# Tuning an antibody against an SOS cell division inhibitor

The target is an SOS cell division inhibitor from *Marinobacter*, possibly a single domain of the full protein. The binding site is helical and rich in acidic side chains, interspersed with hydrophobic ones. The binder is an antibody Fv.

Target sequence: MANPENLLSDLDQLQDELALALDNQDWERLGQLNARVRPTVEPLMAELEQGRLDATLVRERLEALNRFVAEADAAAVKARDEAKASLKGVSQNRNAAKTYQNVSSNRQR

Starting Fv: VH: EVQLVESGGGLVQPGGSLRLSCSASGFTFQFHHMHWVRQVPGKGLVWISFTWLSGGTTAYADSVRGRFIISRDNAKNTLYLEMNNLRGEDTAVYYCARDLLGRHDWGQGTLVTVSS VL: DIQLTQSPDSLAVSLGERATINCKSSQSLYSSGYRRNRLNWYQQRPGQPPRLLIHWASNRASGVPDRFSGSGFGTDFTLTITSLQAEDVAIYYCQQSLSMPRTFGQGTKLEIK

Here is the predicted structure of the unmutated complex.
């Protein structure tokens, strides 16, 4: 099975990539990264269930993802309001926010 | 662009205290891990502390554990290092660093001199 | 903590020639999840902060000349500078990014012969 320390490192890398994409207002990249959240978190939750990970470490990271969702949504709304052209239908921010919220809710068993 | 500006260095007597600040701009501060790294003049880089996004999780090198306190204020985009019970071996340039994908972006450093 | 040991401690090389700096890690830096060796190289010129040269063992950072290259796997890594220029006089550090805390090699001073 995967080394728990490597799983935490993978999640931390994903958080860094999300933060960089937000800083660059790279909405397409955010959508791509959002698809990796569940595959990255699920193995951590499995290790947590088996008692091989400290719950506090996982909680801190999931809380950071929740804060990220809120900031990303606010930034997307602000960017849309500042743009002069109409925004297209499906926004990456609605998809990203919903996915992050689902991951957060699932960790509350 | 990413900018990190350290301040608060200076001359202090052994046993004294200093508080370093690092002002950050050009990135979303609250979503990045931050480090302090020091360099004794003429010597190598030595990691001394880090703090995660919320400031709730921190770690320290053994040489400073119990004497130094890292903290951050995400509302002010500022990283801090409270240094207590300073010793001669703490004389160094102190760098603030942003961790991005394991890579560091560095400030210009601030010199702390601990001398009688 | 992961310890990094560089060799040599100092090196003198003629302009236009090749310089080679080694970094050895106390444990493997390879991440199978990333498929990366999590090792970085920094250059520090006198009076300046460190500058990133190479990340993930072999990836040149933006703005770094082609004459800088990195290689290695697991525990053994190499920074190579070809066609040495006067501006390459600096101290070079390896740094691991596999785990916290981040750790650095002791540095290698490069001089012009």
């Amino acid at each position: 099975m995967a080394n728990p320390e490597n799983l935490l490192s993978d999640l931390d890398q994903l958080q860094d990539e999300l933060a960089l994409a937000l800083d660059n207002q790279d909405w397409e990249r955010l959508g791509q990264l959002n698809a990796r959240v569940r595959p990255t978190v699920e193995p951590l939750m499995a290790e947590l269930e088996q008692g091989r990970l400290d719950a506090t470490l996982v909680r801190e990271r999931l809380e950071a993802l929740n804060r990220f969702v809120a900031e990303a949504d606010a930034a997307a709304v602000k960017a849309r309001d500042e743009a002069k052209a109409s925004l297209k239908g499906v926004s990456q921010n609605r998809n990203a926010a919903k996915t992050y919220q689902n991951v957060s809710s699932n960790r509350q068993r | 662009e990413v900018q990190l500006v350290e301040s608060g260095g200076g001359l202090v007597q052994p046993g004294g205290s200093l508080r370093l600040s690092c002002s950050a701009s050009g990135f979303t501060f609250q979503f990045h891990h931050m480090h302090w790294v020091r360099q004794v003049p003429g010597k190598g880089l030595v990691w001394i502390s880090f703090t995660w996004l919320s400031g709730g999780t921190t770690a320290y090198a053994d040489s400073v554990r119990g004497r130094f306190i890292i903290s951050r204020d995400n509302a002010k985009n500022t990283l801090y290092l409270e240094m207590n019970n300073l010793r001669g071996e703490d004389t160094a340039v102190y760098y603030c660093a942003r961790d991005l994908l394991g890579r560091h972006d560095w400030g210009q450093g601030t010199l702390v001199t601990v001398s009688s | 903590d992961i310890q990094l040991t560089q060799s040599p401690d100092s090196l003198a090389v003629s302009l236009g020639e090749r310089a080679t700096i080694n970094c050895k890690s106390s444990q493997s830096l390879y991440s199978s999840g990333y498929r990366r060796n999590r090792l970085n190289w920094y250059q520090q010129r006198p009076g300046q902060p460190p500058r990133l040269l190479i990340h993930w063992a072999s990836n040149r950072a933006s703005g770094v000349p082609d004459r800088f290259s990195g290689s290695g796997f697991g525990t053994d890594f190499t920074l190579t500078i070809t066609s040495l220029q006067a501006e390459d006089v600096a101290i070079y550090y390896c740094q691991q990014s596999l785990s916290m805390p981040r750790t650095f090699g002791q540095g290698t001073k490069l001089e012009i012969k």

All structures and binding effects described here come from computation, not experiment. H: and L: mark the antibody's heavy and light chains, and unprefixed residues belong to the target. Numbering is sequential along each chain.

The site spans two stretches, S9 to D23 and L57 to E71. Initially, CDR-H3 and CDR-L1 contact the first, while CDR-H1 and CDR-H2 reach both. Each variant is made from, and compared with, the parent sequence, meaning the best design so far.

## 1. H:F27→L

With H:F27→L in CDR-H1, predicted binding is essentially unchanged. Phenylalanine and leucine both only graze D23, so the ring probably contributes little to the interface. The parent sequence is kept.

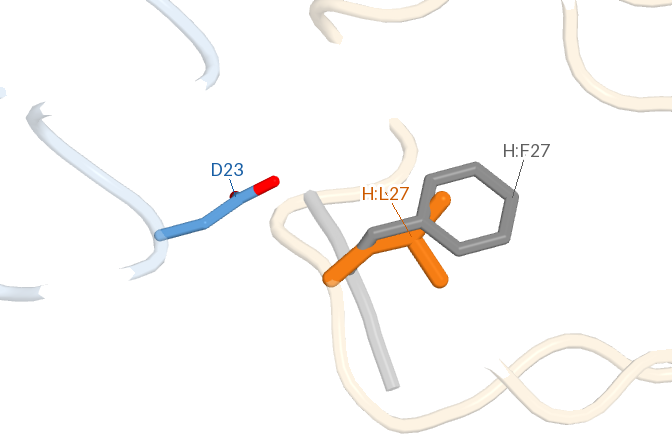
H:F27→L near D23, with the old side chain gray, the new one orange and target residues blue. The close-ups each come from a single predicted structure, whose polar contacts are dashed; the discussion ignores those that don't recur across predictions.

## 2. H:L100→F

Predicted affinity decreases with H:L100→F in CDR-H3. Phenylalanine packs against D16 and L20, as leucine does, but elsewhere H:F31 loses contact with L22. The larger ring may fit only by shifting the rest of the interface. Leucine stays.

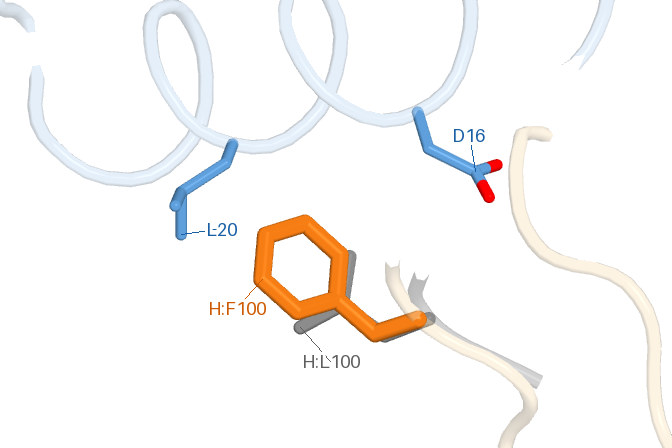
H:L100→F with D16 and L20.

## 3. H:L100→N

H:L100→N is predicted to destabilize the complex severely. The leucine rests on D16 and L20, whereas asparagine yields no reliable binding pose. The two side chains are similar in size, which suggests that a polar amide is a poor partner for the hydrophobic L20. The mutation is dropped.

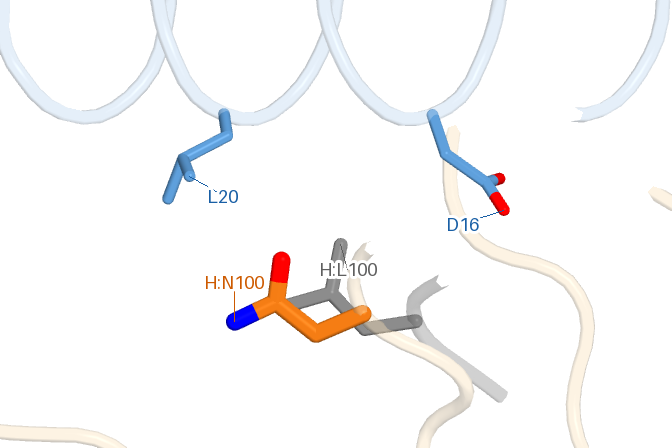
H:L100→N with D16 and L20.

## 4. H:F31→I

When CDR-H1 carries H:F31→I, predicted affinity falls sharply. The phenylalanine lies against L22, R67, F68 and E71, bridging both stretches of the site. With isoleucine, the complex cannot be modelled confidently. Hydrophobicity alone seems insufficient, since a branched side chain lacks the ring's reach and flat face. Phenylalanine is retained.

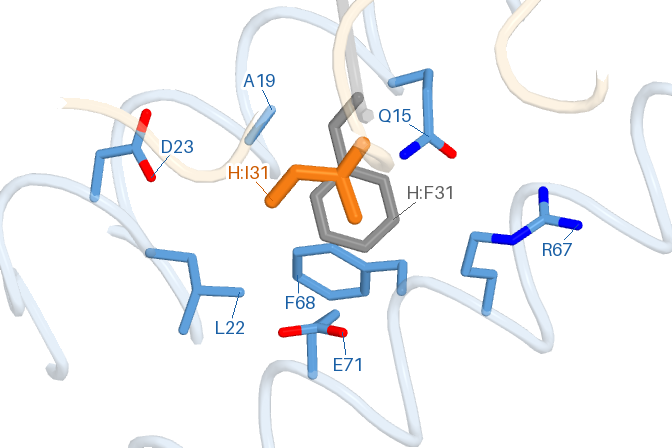
H:F31→I amid target residues including L22, R67, F68 and E71.

## 5. H:F31→A

Predicted binding is greatly reduced by H:F31→A, and no dependable pose emerges. A methyl group presumably leaves empty most of the space that the ring fills between L22 and F68. The parent sequence stands.

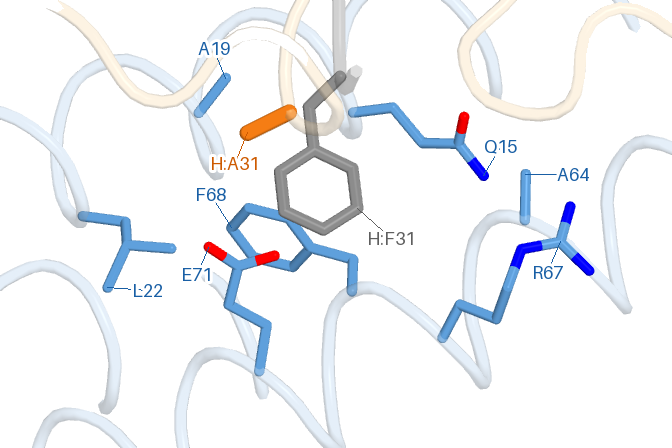
H:F31→A with L22, R67, F68, E71 and neighbouring target residues.

## 6. H:S54→G

H:S54→G, in CDR-H2, leaves predicted binding about the same. Serine's hydrogen bond to E60 disappears and glycine merely brushes R67, while L:Y34 gains a hydrogen bond to the backbone of D10. Either the serine bond matters little or the new one offsets it. The mutation is not carried forward.

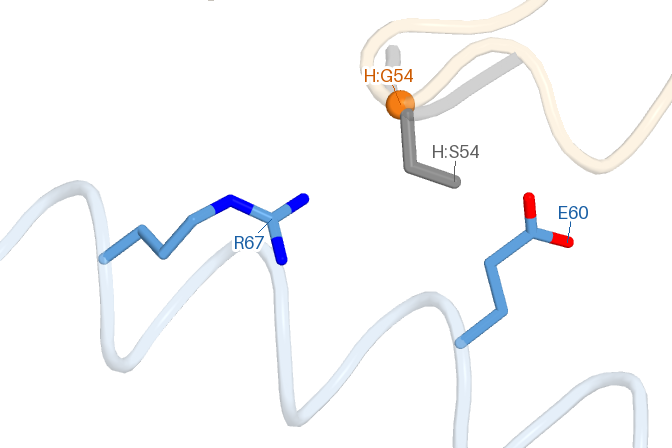
H:S54→G with E60 and R67.

## 7. H:T28→N

Predicted affinity increases with H:T28→N in CDR-H1. Like threonine, asparagine hydrogen-bonds to D23 through both its backbone and its side chain. The difference appears in CDR-H3, where H:R98 now forms a salt bridge with D23. The amide may favor an arrangement that lets this charge pair form, so the benefit could be indirect. This variant becomes the parent sequence.

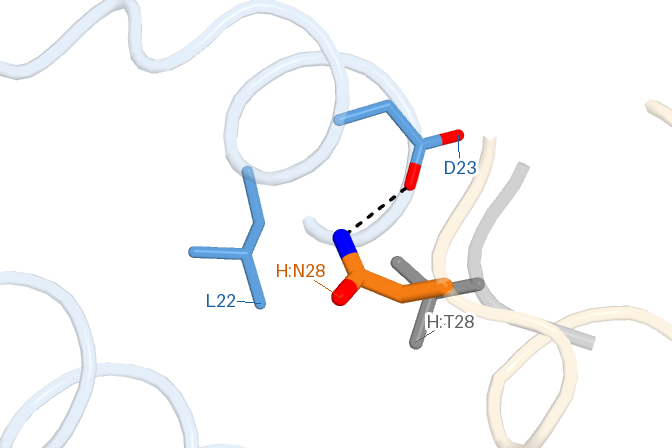
H:T28→N with L22 and D23.

## 8. H:L53→F

With H:L53→F in CDR-H2, predicted binding is reduced. Both side chains pack against Q15 and A64, so the ring finds no new partner, and H:L100 loses its packing on D16. The added bulk plausibly displaces the neighbouring loop. Leucine is kept.

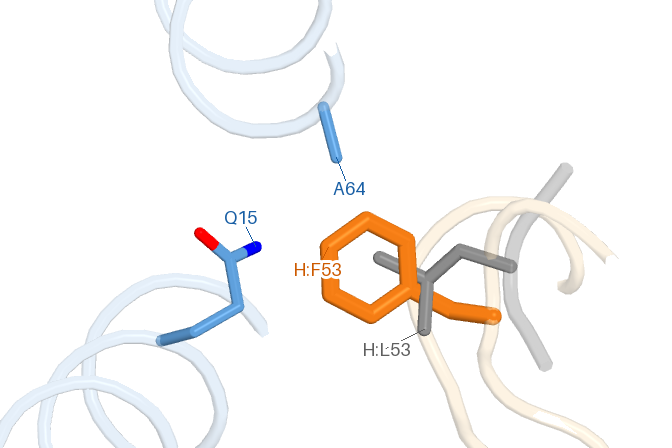
H:L53→F with Q15 and A64.

## 9. H:F31→L

H:F31→L is predicted to destabilize the complex greatly. Leucine still meets R67, F68 and E71, but touches A19 in place of L22. H:Q30 gains a hydrogen bond to E71, while H:W52 loses its packing on E60. A smaller, nonaromatic side chain apparently seats the antibody differently, at a cost the new bond does not repay. The parent sequence is retained.

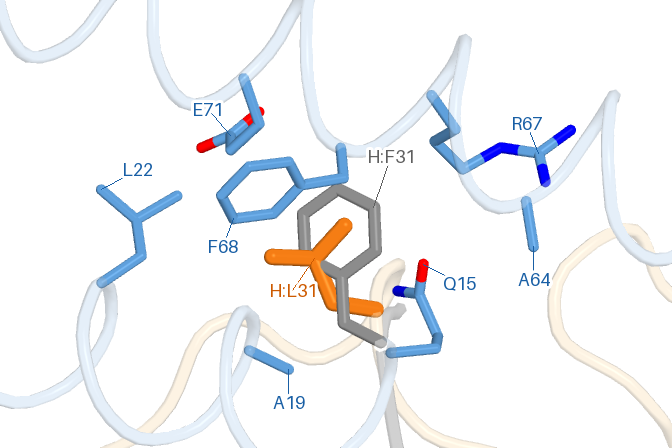
H:F31→L amid target residues including A19, L22, R67, F68 and E71.

## 10. H:W52→Y + L:Y34→Q

For H:W52→Y + L:Y34→Q, in CDR-H2 and CDR-L1 respectively, predicted binding is improved. H:Y52 preserves tryptophan's packing against E60 and R61 with a smaller ring. In the parent sequence, L:Y34 packs on S9 and Q13 and hydrogen-bonds to the S9 backbone. L:Q34 instead both packs on Q13 and hydrogen-bonds to it.

An amide can donate and accept hydrogen bonds, which may suit this polar patch. Neither mutation is tested alone, however, so the gain belongs to the pair. Both enter the parent sequence.

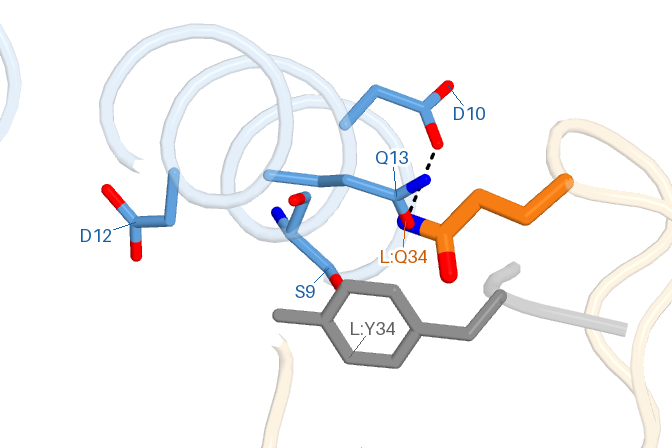
L:Y34→Q with S9, D10, D12 and Q13.

## 11. L:L98→F

Predicted binding is effectively unchanged by L:L98→F in CDR-L3. Leucine makes only glancing contact with S9, and phenylalanine has no consistent target partner. The position seems too peripheral for this swap to matter, and leucine remains.

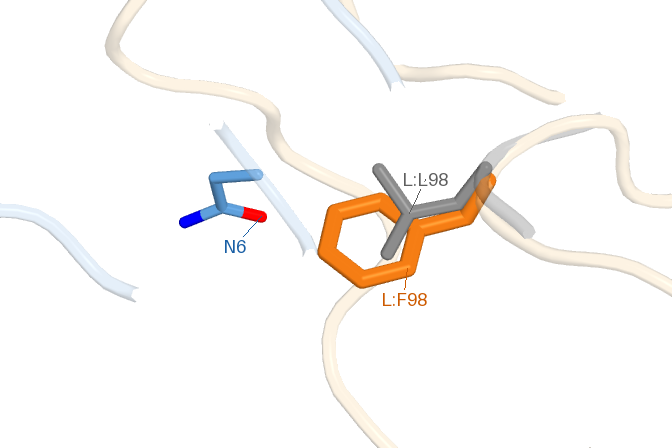
L:L98→F with N6 of the target.

## 12. H:F31→P

With H:F31→P, predicted affinity decreases steeply. The packing on L22, R67, F68 and E71 gives way to a complex with no trustworthy pose. Proline probably cannot reach across this surface, and it may also distort CDR-H1 by constraining the backbone. The mutation is discarded.

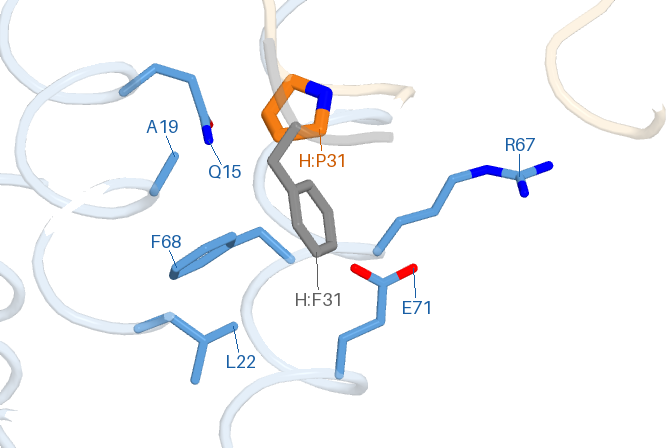
H:F31→P among target residues including L22, R67, F68 and E71.

## 13. H:L100→V

Predicted affinity rises with H:L100→V. Leucine packs on both D16 and L20, whereas the shorter valine packs only on L20. It may preserve the useful hydrophobic contact while no longer crowding a carboxylate that prefers water or polar partners. Valine is adopted into the parent sequence.

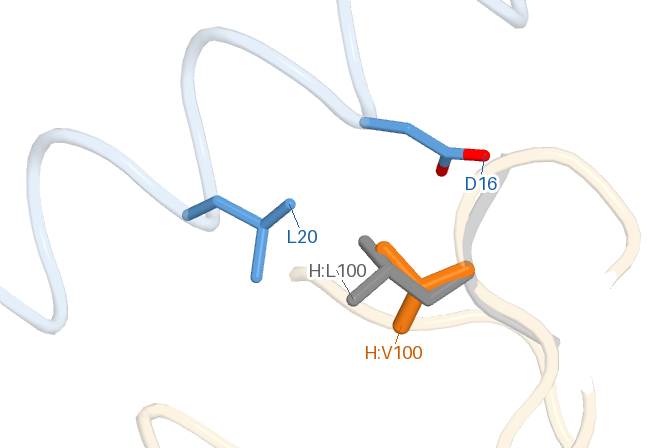
H:L100→V with D16 and L20.

## 14. H:V100→Y

H:V100→Y is predicted to destabilize the complex. Tyrosine keeps the contact with L20, and new packing appears elsewhere: H:H32 and H:L101 on L20, and H:L53 on A64. These gains do not explain the decline, although the earlier phenylalanine result also suggests that a ring is too bulky here. Valine stays.

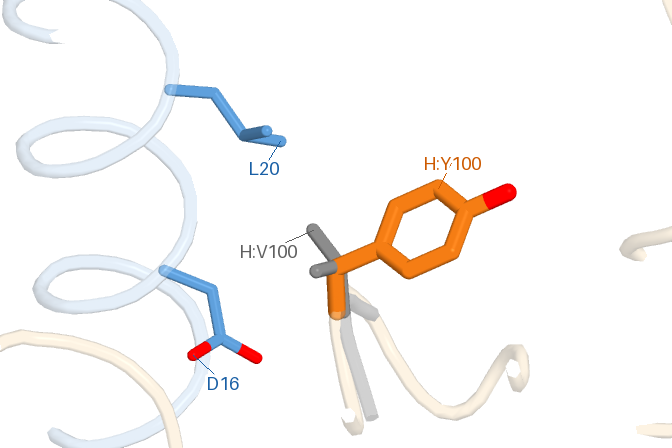
H:V100→Y with D16 and L20.

## 15. H:F31→H

Predicted affinity falls with H:F31→H. Histidine packs on A19 and F68 and hydrogen-bonds to D23 and E71, giving up phenylalanine's packing on L22, R67 and E71. Meanwhile, H:N28 loses its backbone bond to D23, and H:H32 loses both its D23 bond and its A19 packing.

H:L101 gains packing on L20, and new hydrogen bonds link L:S31 to D10 and L:R38 to S9, without making up the deficit. The flat ring may explain why histidine costs less than the aliphatic replacements, but its polarity seems to disturb the network around D23. The parent sequence is kept.

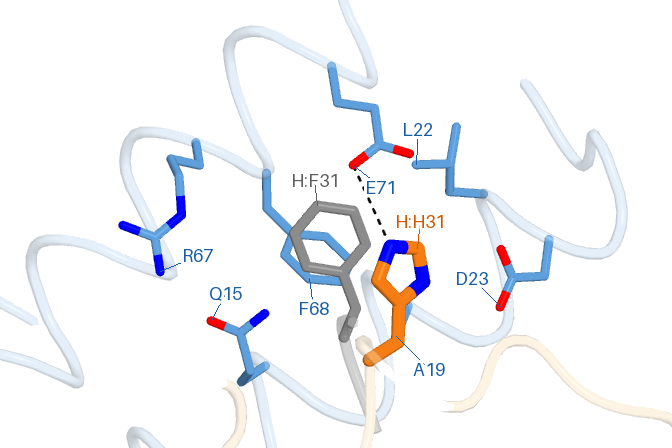
H:F31→H amid target residues including A19, L22, D23, F68 and E71.

## The resulting design

The best design is variant 13, which carries H:T28→N + H:W52→Y + H:L100→V + L:Y34→Q. Its predicted binding is greatly improved over the start, and its interface is modelled with confidence.

Final Fv: VH: EVQLVESGGGLVQPGGSLRLSCSASGFNFQFHHMHWVRQVPGKGLVWISFTYLSGGTTAYADSVRGRFIISRDNAKNTLYLEMNNLRGEDTAVYYCARDVLGRHDWGQGTLVTVSS VL: DIQLTQSPDSLAVSLGERATINCKSSQSLYSSGQRRNRLNWYQQRPGQPPRLLIHWASNRASGVPDRFSGSGFGTDFTLTITSLQAEDVAIYYCQQSLSMPRTFGQGTKLEIK

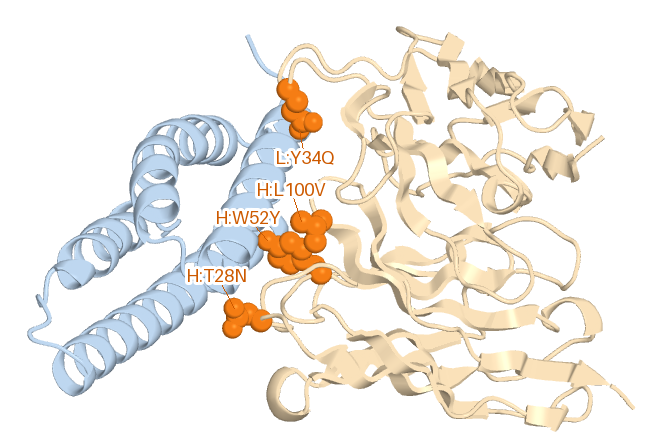
The final complex, with the target pale blue, the binder pale orange and side chains that differ from the start as orange spheres.

## What this target wants from a binder

The predictions favor a large, nonpolar aromatic ring against L22, R67, F68 and E71. H:F31 supplies it, and every replacement tried lowers predicted affinity. Against L20, they favor a compact hydrophobic side chain, with H:V100 the best tested. Leucine is preferred to phenylalanine at H:53, beside Q15.

Polar partners surround this packing in the final model. D23 takes hydrogen bonds from H:N28 and H:H32 and a salt bridge from H:R98. D16 bonds to H:H33 and the backbone of H:L101, although the like charge of H:D99 remains nearby, an untested possible liability. E60 bonds to H:S54 and H:T57, with the serine apparently dispensable. H:Y52 on E60 and R61, and L:Q34 on S9 and Q13, are supported as a pair.

The predictions argue against aliphatic or polar replacements at H:31, asparagine or aromatic rings at H:100, and added bulk at H:53. The swaps tried at the peripheral H:27 and L:98 make little difference. Overall, the models favor side chains that fit without disrupting their neighbours, even when an alternative makes more contacts.